# Nanobody substitutions against the Lawsonella protein DI579_01150

Our target was the UPF0102 protein DI579_01150 from Lawsonella, or possibly one domain of it: MTDTLTPQELGVLGENLAVQWLEDRHYTIVDRNVRIPGIRGELDIIAFDTETTELVFVEVKTRTTTIAGWPEEAITRKKARTIRMVASEWLSHAYEEPPEGFPDHRGLRFDVLSLLGNPTEGFSFRHFRDVLS

Our starting nanobody was: EVQLVESGGGVVQPGGSLRLSCAASGFLFSKRVMSWVRQAPGKGPEWVSSIMGDDGWTLYADSVKGRFTISRDNSKNTLYLQMNSLRPEDTALYYCARDVLLGGEGGKTYSSQGTLVTVSS

The predicted pose of the binder on its target:
Amino acid sequence: MTDTLTPQELGVLGENLAVQWLEDRHYTIVDRNVRIPGIRGELDIIAFDTETTELVFVEVKTRTTTIAGWPEEAITRKKARTIRMVASEWLSHAYEEPPEGFPDHRGLRFDVLSLLGNPTEGFSFRHFRDVLS
Amino acid sequence: EVQLVESGGGVVQPGGSLRLSCAASGFLFSKRVMSWVRQAPGKGPEWVSSIMGDDGWTLYADSVKGRFTISRDNSKNTLYLQMNSLRPEDTALYYCARDVLLGGEGGKTYSSQGTLVTVSS
């Protein structure tokens, strides 16, 4: 079987599918691929869950079908620290200078959205909610 | 009520060109990832190309890079595949799909019936 996408290309496709998946489920996209100067790491998607009124930081994981089972919903302690640090800095700026359309929210949530598959056979989605609490 | 109807298939000689079209209805076409998939005789489906909805970014299978161009016309709700420098191994039934085959609703996808492209002398 020939892989036709690089890991980077697969990641880009997966992230775009993840955005659509979230929007189909009543999330609005606030920001994507956020990096803060001077801080290592990146936030993949920042979304607003219109049903719970929570601001959600979503990590997107895209994998092929070569391994049985789904990725663990857990994030390593090191990755969790990175995600919290980048999210905290992003929030500080957003609260001081709200971007246009920045939603009123009742809380924060950190989720993982896992995609398993390939573009020929398609992808299956698993949504792991509130993985850092 | 999602409908995808493709056209433009036919028989061409090696080195020739064809343009496939896929008319879409029943959803907000301009926002969705759209894809072409092909299935050669006796083989399983093979992803060919995708185009993103927001910025129009495109992806291609290695076997078609540089020869095929995916595009969309949001005013006509139509997806296109321009196929140049066709080879006998491009012979297949070509489908258009919303998203990719299983994306969107937990393994459900929407695809067209397919249009046959035959490349032979």

The site took in the target's helix from E9 to D24, its loop and strand from P119 to F125, and its N-terminal tail. At the start, binder residues from all three CDRs met the helix, while the binder's W47 and V100 lay against target P119.

Numbering is sequential along each chain, with no antibody scheme. Every structure and binding outcome here was computed, and none was measured. Each trial was compared with the best design up to that point, which we'll call the working design.

## Trial 1: M52Q

Consider M52Q, in CDR2. Relative to the start, predicted affinity fell sharply. Methionine had rested against target L13 and N16, whereas the glutamine variant could not be placed reliably. The two side chains are similar in length, so the likely trouble was a polar amide beside a leucine. We kept methionine.

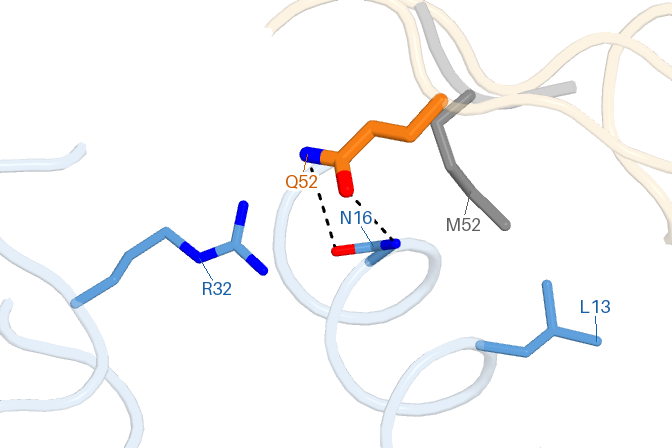
M52Q is shown with the old side chain gray, the new one orange, and target L13, N16 and R32 blue. Dashes in these pictures mark polar contacts in a single prediction; the description keeps to bonds found in a majority of the models.

## Trial 2: W57F

Given W57F, also in CDR2, the binder was expected to bind better. Both rings leaned on target V12, so the contacts alone did not explain the gain. Perhaps the smaller ring sat more easily against the helix. This became the working design.

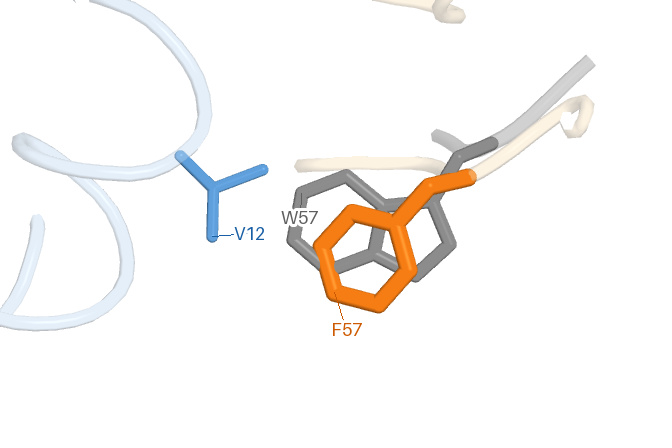
W57F is shown beside target V12.

## Trial 3: V33D+T109G

Carrying V33D+T109G, the modelled complex appeared far less stable than the working design. Binder V33, in CDR1, had touched target L17 and Q20 and hydrogen-bonded to Q20 through its backbone. Binder T109 had made no lasting contact. The variant found no dependable pose, plausibly because burying a charge beside leucine is costly, though the glycine may have contributed. We kept neither.

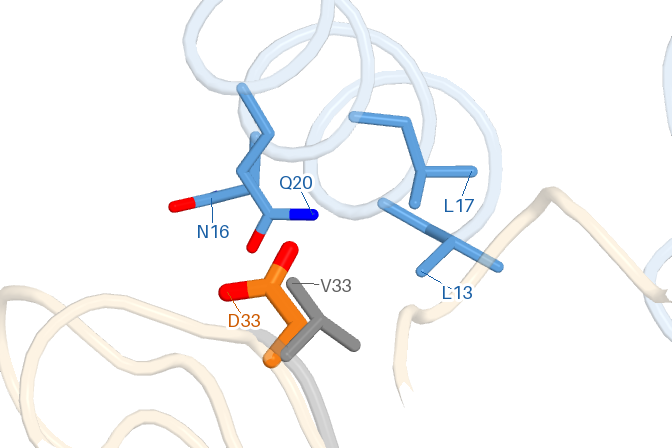
V33D is laid onto the earlier design's pose, with target L13, N16, L17 and Q20.

## Trial 4: L59V+D99N

For L59V+D99N, predicted binding was about unchanged. Shortening binder L59, at the edge of CDR2, preserved contact with target E9 but gave up L5 and L13. In CDR3, asparagine kept aspartate's hydrogen bond to target Q20. New contacts from binder F57 to target E9 and binder D62 to target T4 may have compensated. The working design stood.

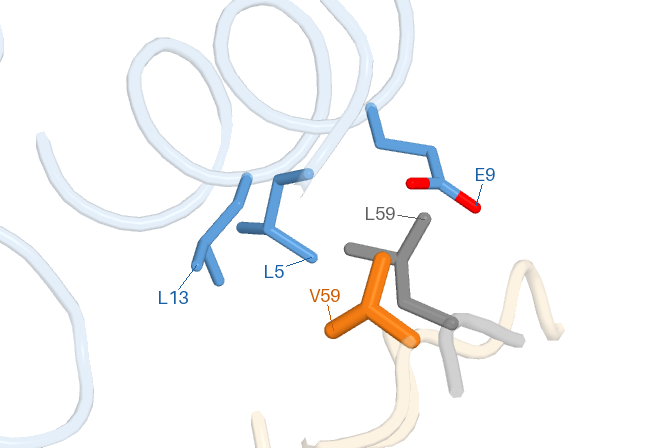
L59V is shown with target L5, E9 and L13.

## Trial 5: F57L

With F57L, computed affinity stayed roughly where it was. Leucine met target V12 just as phenylalanine had, suggesting that this hydrophobic contact needed no aromatic ring. We retained F57.

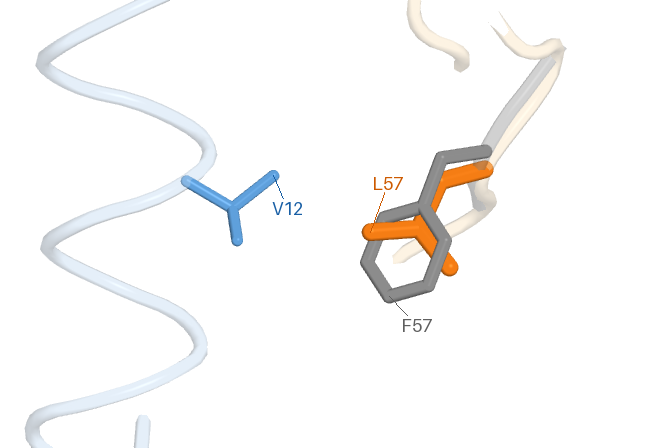
F57L is shown beside target V12.

## Trial 6: M52F

Now consider M52F. Predicted affinity dropped steeply. In the working design methionine lay against target N16, but phenylalanine left the binder without a credible placement. Together with the glutamine result, this suggested that the position needed a slim, flexible shape as well as nonpolar character. Methionine stayed.

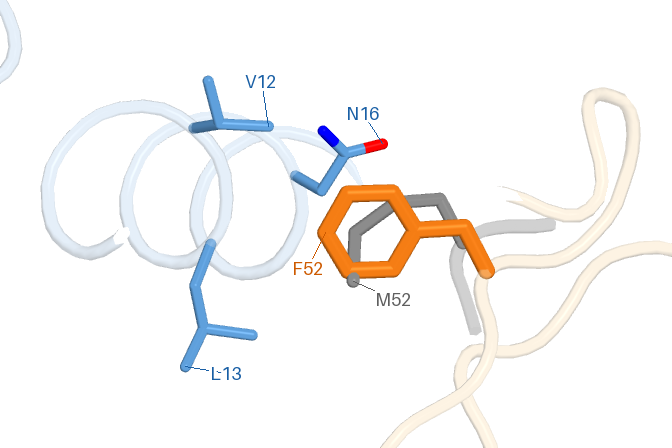
M52F is shown with target V12, L13 and N16.

## Trial 7: V33Y

Given V33Y, the binder was predicted to bind far worse. Valine had fitted against target L17 and Q20, and with tyrosine no reliable complex emerged. Because the binder's backbone came close enough here to bond to that glutamine, there was probably little room for a large ring. We kept valine.

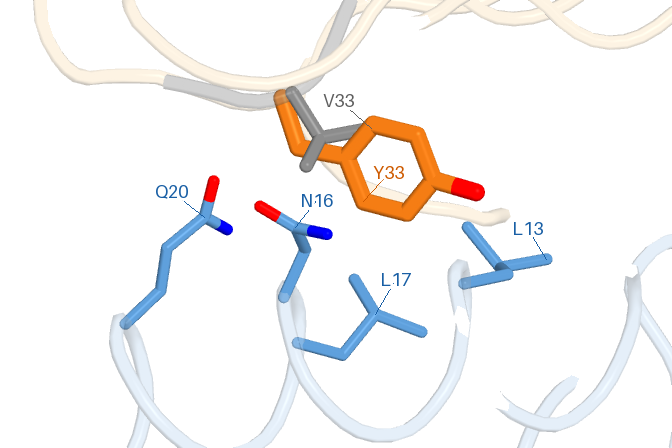
V33Y is laid onto the earlier design's pose, with target L13, N16, L17 and Q20.

## Trial 8: R32S+M52Y

Carrying R32S+M52Y, the computed complex looked much less stable. Binder R32 had lain along target Q20 and formed a salt bridge with D24, while binder M52 met target N16. The variant's pose was uncertain. A ring at 52 had already been costly alone, so we could not tell what losing arginine added. Both substitutions were dropped.

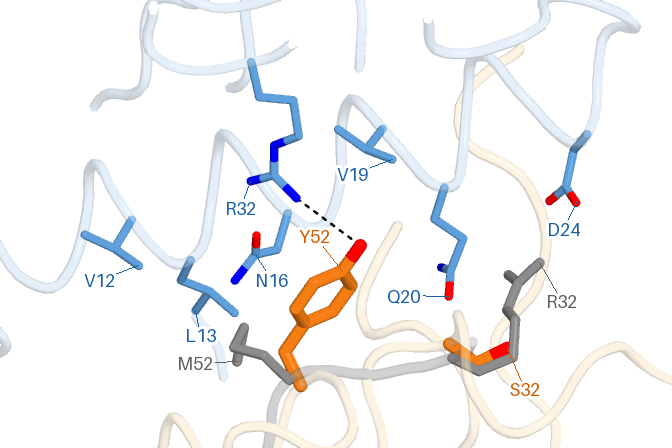
R32S+M52Y is shown with target residues including L13, N16, Q20 and D24.

## Trial 9: L102F+G103K

For L102F+G103K, in CDR3, predicted binding improved greatly. Leucine had touched target F125, and phenylalanine reached both F123 and F125. Glycine had only grazed the target strand, whereas lysine rested on its G122 and made a backbone-to-backbone hydrogen bond with F123. Backbone bonds also appeared from binder K31 to target Q20, and from binder G106 to target W21 and R25.

Aromatic packing and strand pairing could both have helped, so neither substitution earned the credit alone. The pair entered the working design.

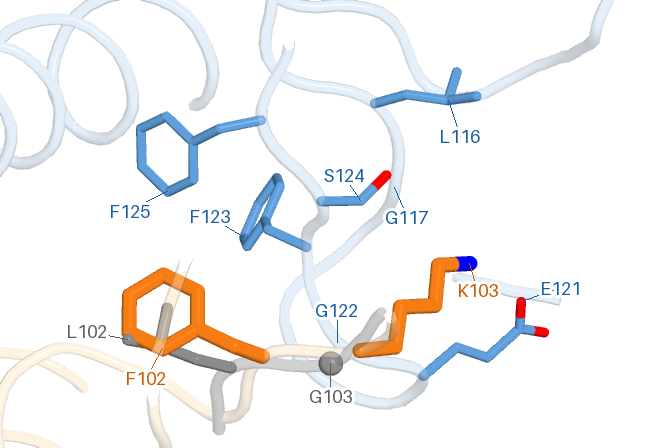
L102F+G103K is shown with target residues including G122, F123 and F125.

## Trial 10: V100I+G106F

With V100I+G106F, modelled affinity fell a long way. At binder position 100, isoleucine kept target L17 and F123 but traded L13 for P119. At 106, phenylalanine lost glycine's backbone bonds to target W21 and R25 and found no steady partner. The loop may have needed glycine's flexibility, but the two effects were not separated. We kept neither.

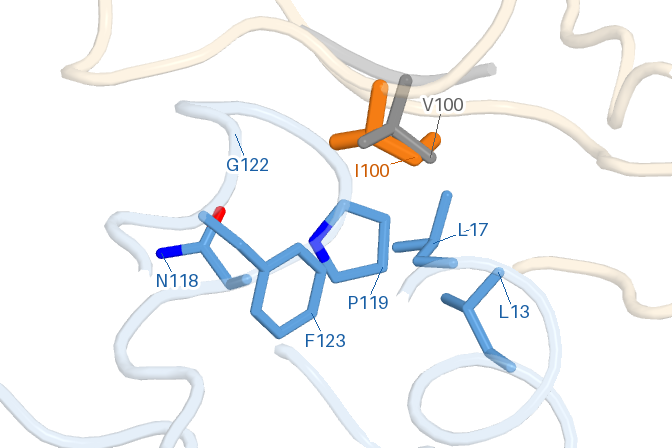
V100I is shown with target residues including L13, L17, P119 and F123.

## Trial 11: R32T+D99L

Take R32T+D99L. Predicted affinity was greatly lowered. Threonine still touched target Q20 but lacked arginine's hydrogen bond to it and the salt bridge to D24. Aspartate had touched target L17; leucine added L13, P119 and a backbone bond with F123 as the pose shifted. The extra packing apparently could not offset the losses, which included contacts from binder L59 and V100 to target L13. The working design stood.

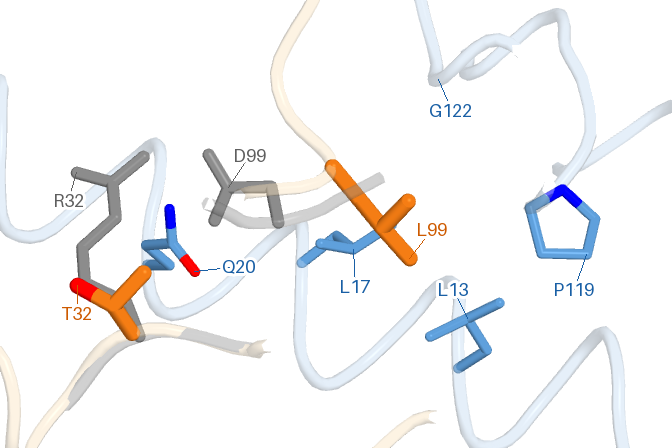
R32T+D99L is shown with the old binder laid onto the new pose, near target L13, L17, Q20 and P119.

## Trial 12: V100W

Given V100W, the binder was expected to bind more tightly. Valine had nestled against target L13, L17 and F123. Tryptophan instead hydrogen-bonded to the target backbone at P119 and T120, and the binder shifted. Among other changes, binder D55 gained a hydrogen bond to target N16, and binder V33 replaced K31 in bonding to target Q20. The gain may have come from the indole's hydrogen-bond donor, the new pose, or both. We carried W100 forward.

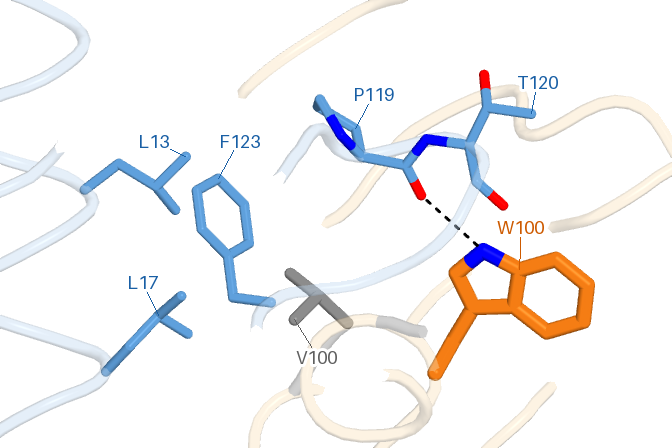
V100W is shown with target L13, L17, P119, T120 and F123.

## Trial 13: E105W

Carrying E105W, in CDR3, the modelled complex appeared less stable. Glutamate had lain against target F125 and hydrogen-bonded to its backbone. Tryptophan spread over target W21, R25 and F125 and made a backbone bond with F123, while binder L59 lost target L5. Glutamate's polar contact may have been worth more than the added surface. We kept E105.

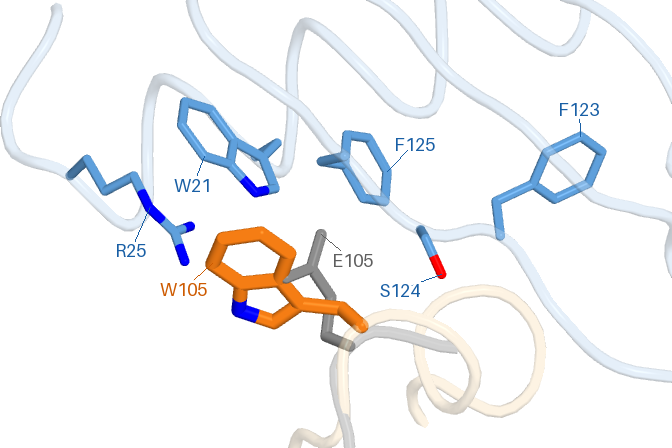
E105W is shown with target W21, R25, F123, S124 and F125.

## Trial 14: G104L

For G104L, predicted binding held about level. Glycine's backbone bond to target S124 gave way to leucine packing along target E121, G122 and F123, seemingly an even exchange. Glycine stayed.

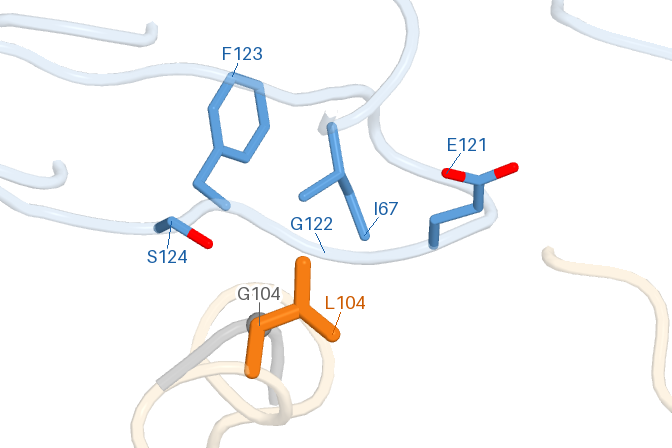
G104L is shown with target I67 and E121 through S124.

## Trial 15: V33I+G104P

With V33I+G104P, computed affinity remained much the same. Isoleucine preserved the backbone bond to target Q20 and added packing against L17 and Q20. Proline gave up the bond to target S124 but lay along E121 through S124. Both seemed tolerated, although opposing effects could have cancelled. Neither was carried forward.

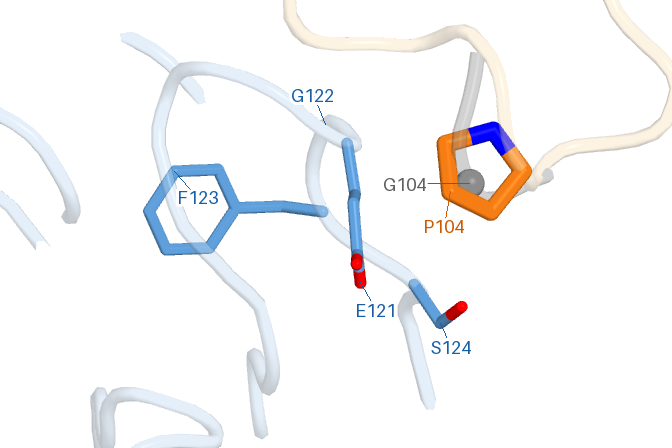
G104P is shown with target E121 through S124.

## Trial 16: F57Y

Consider F57Y. Predicted affinity was neither appreciably raised nor lowered. Phenylalanine by now touched target E9, V12 and L13, while tyrosine kept only V12. Every residue tried here shared that contact, which suggested the other two mattered little. We retained F57.

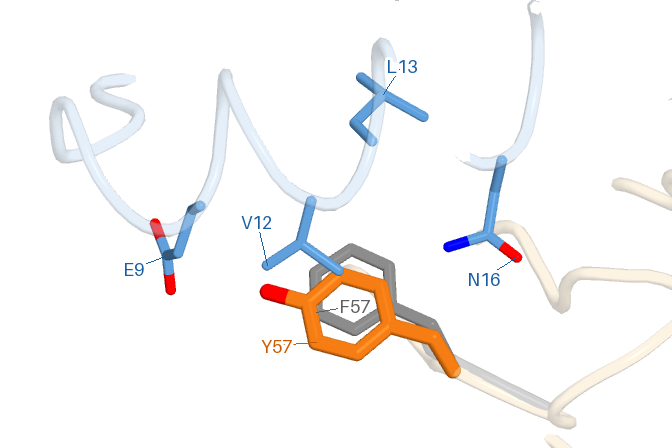
F57Y is shown with target E9, V12, L13 and N16.

## Trial 17: R32S+D55G

Given R32S+D55G, the binder was predicted to bind far more weakly. Serine lost the salt bridge to target D24 and scarcely reached Q20, while glycine lost the hydrogen bond to target N16. Removing two polar links to the helix probably explained the drop, though their shares were unknown. We kept neither substitution.

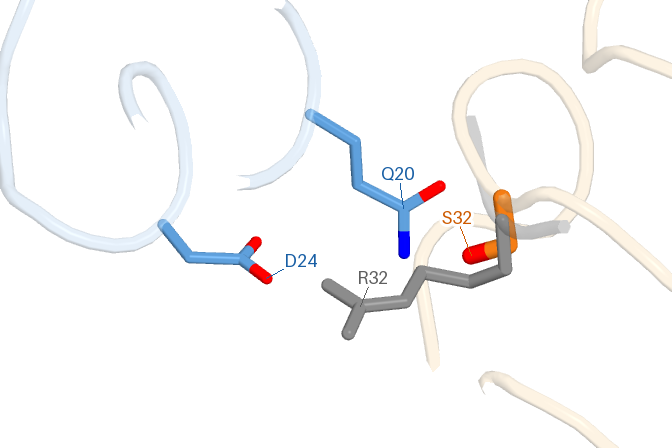
R32S is shown with target Q20 and D24.

## Trial 18: D99E

Carrying D99E, the computed complex looked less stable. Aspartate had hydrogen-bonded to target Q20. Glutamate, one carbon longer, lost that bond and brought its negative charge near target D24, so repulsion was a likely cause. Contacts from binder K103 and G104 to the target strand also rearranged. Aspartate stayed.

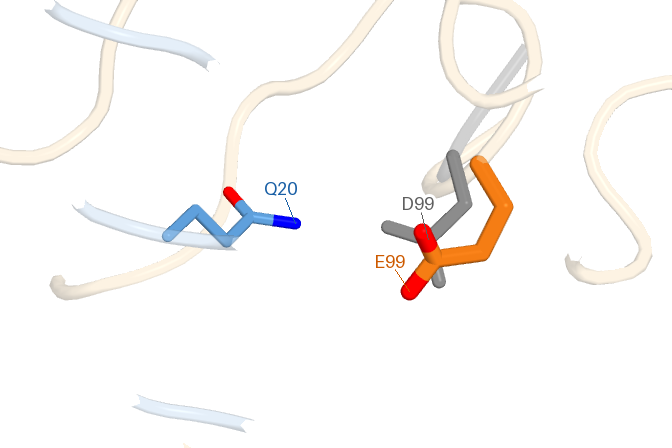
D99E is shown beside target Q20.

## What the predictions favored

The best design overall came from trial 12, carried W57F+V100W+L102F+G103K, and had this sequence: EVQLVESGGGVVQPGGSLRLSCAASGFLFSKRVMSWVRQAPGKGPEWVSSIMGDDGFTLYADSVKGRFTISRDNSKNTLYLQMNSLRPEDTALYYCARDWLFKGEGGKTYSSQGTLVTVSS

Its interface was modelled with confidence, and it was predicted to bind far better than the start.

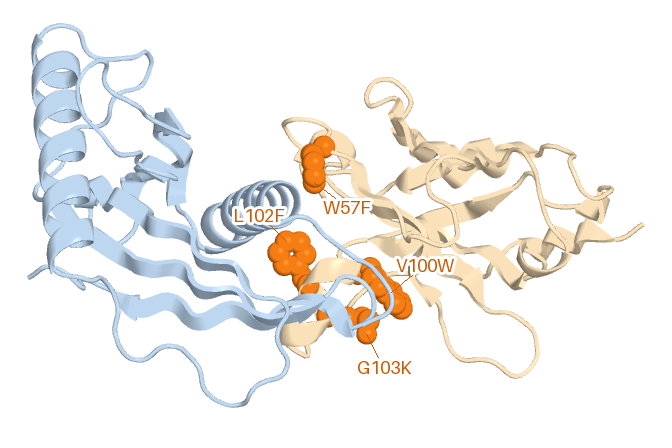
The final complex is shown with the target pale blue, the binder pale orange, and side chains differing from the start as orange spheres.

So what did this target want? Along its helix, the predictions favored a compact aliphatic residue at binder position 33, flexible methionine at 52, and phenylalanine, leucine or tyrosine over tryptophan at 57. They also favored a short polar side chain at binder position 99, facing target Q20. Binder R32 opposite target D24 looked worth keeping, although it was never changed alone.

Along the target's loop and strand, the predictions favored a CDR3 that combined packing with hydrogen bonds to the target backbone. Binder W100 reached target P119 and T120. Binder F102, introduced together with K103, ended up against target L17, Q20, W21 and F125, and binder E105 bonded to the backbone of that F125. Position 104 was more forgiving.

In the binder, the predictions argued against rings at 33 or 52, glutamine at 52, a longer acid at 99 and tryptophan at 105. From paired substitutions only, they also cautioned against a charge at 33, a ring at 106, and stripping the polar side chains from 32 and 55.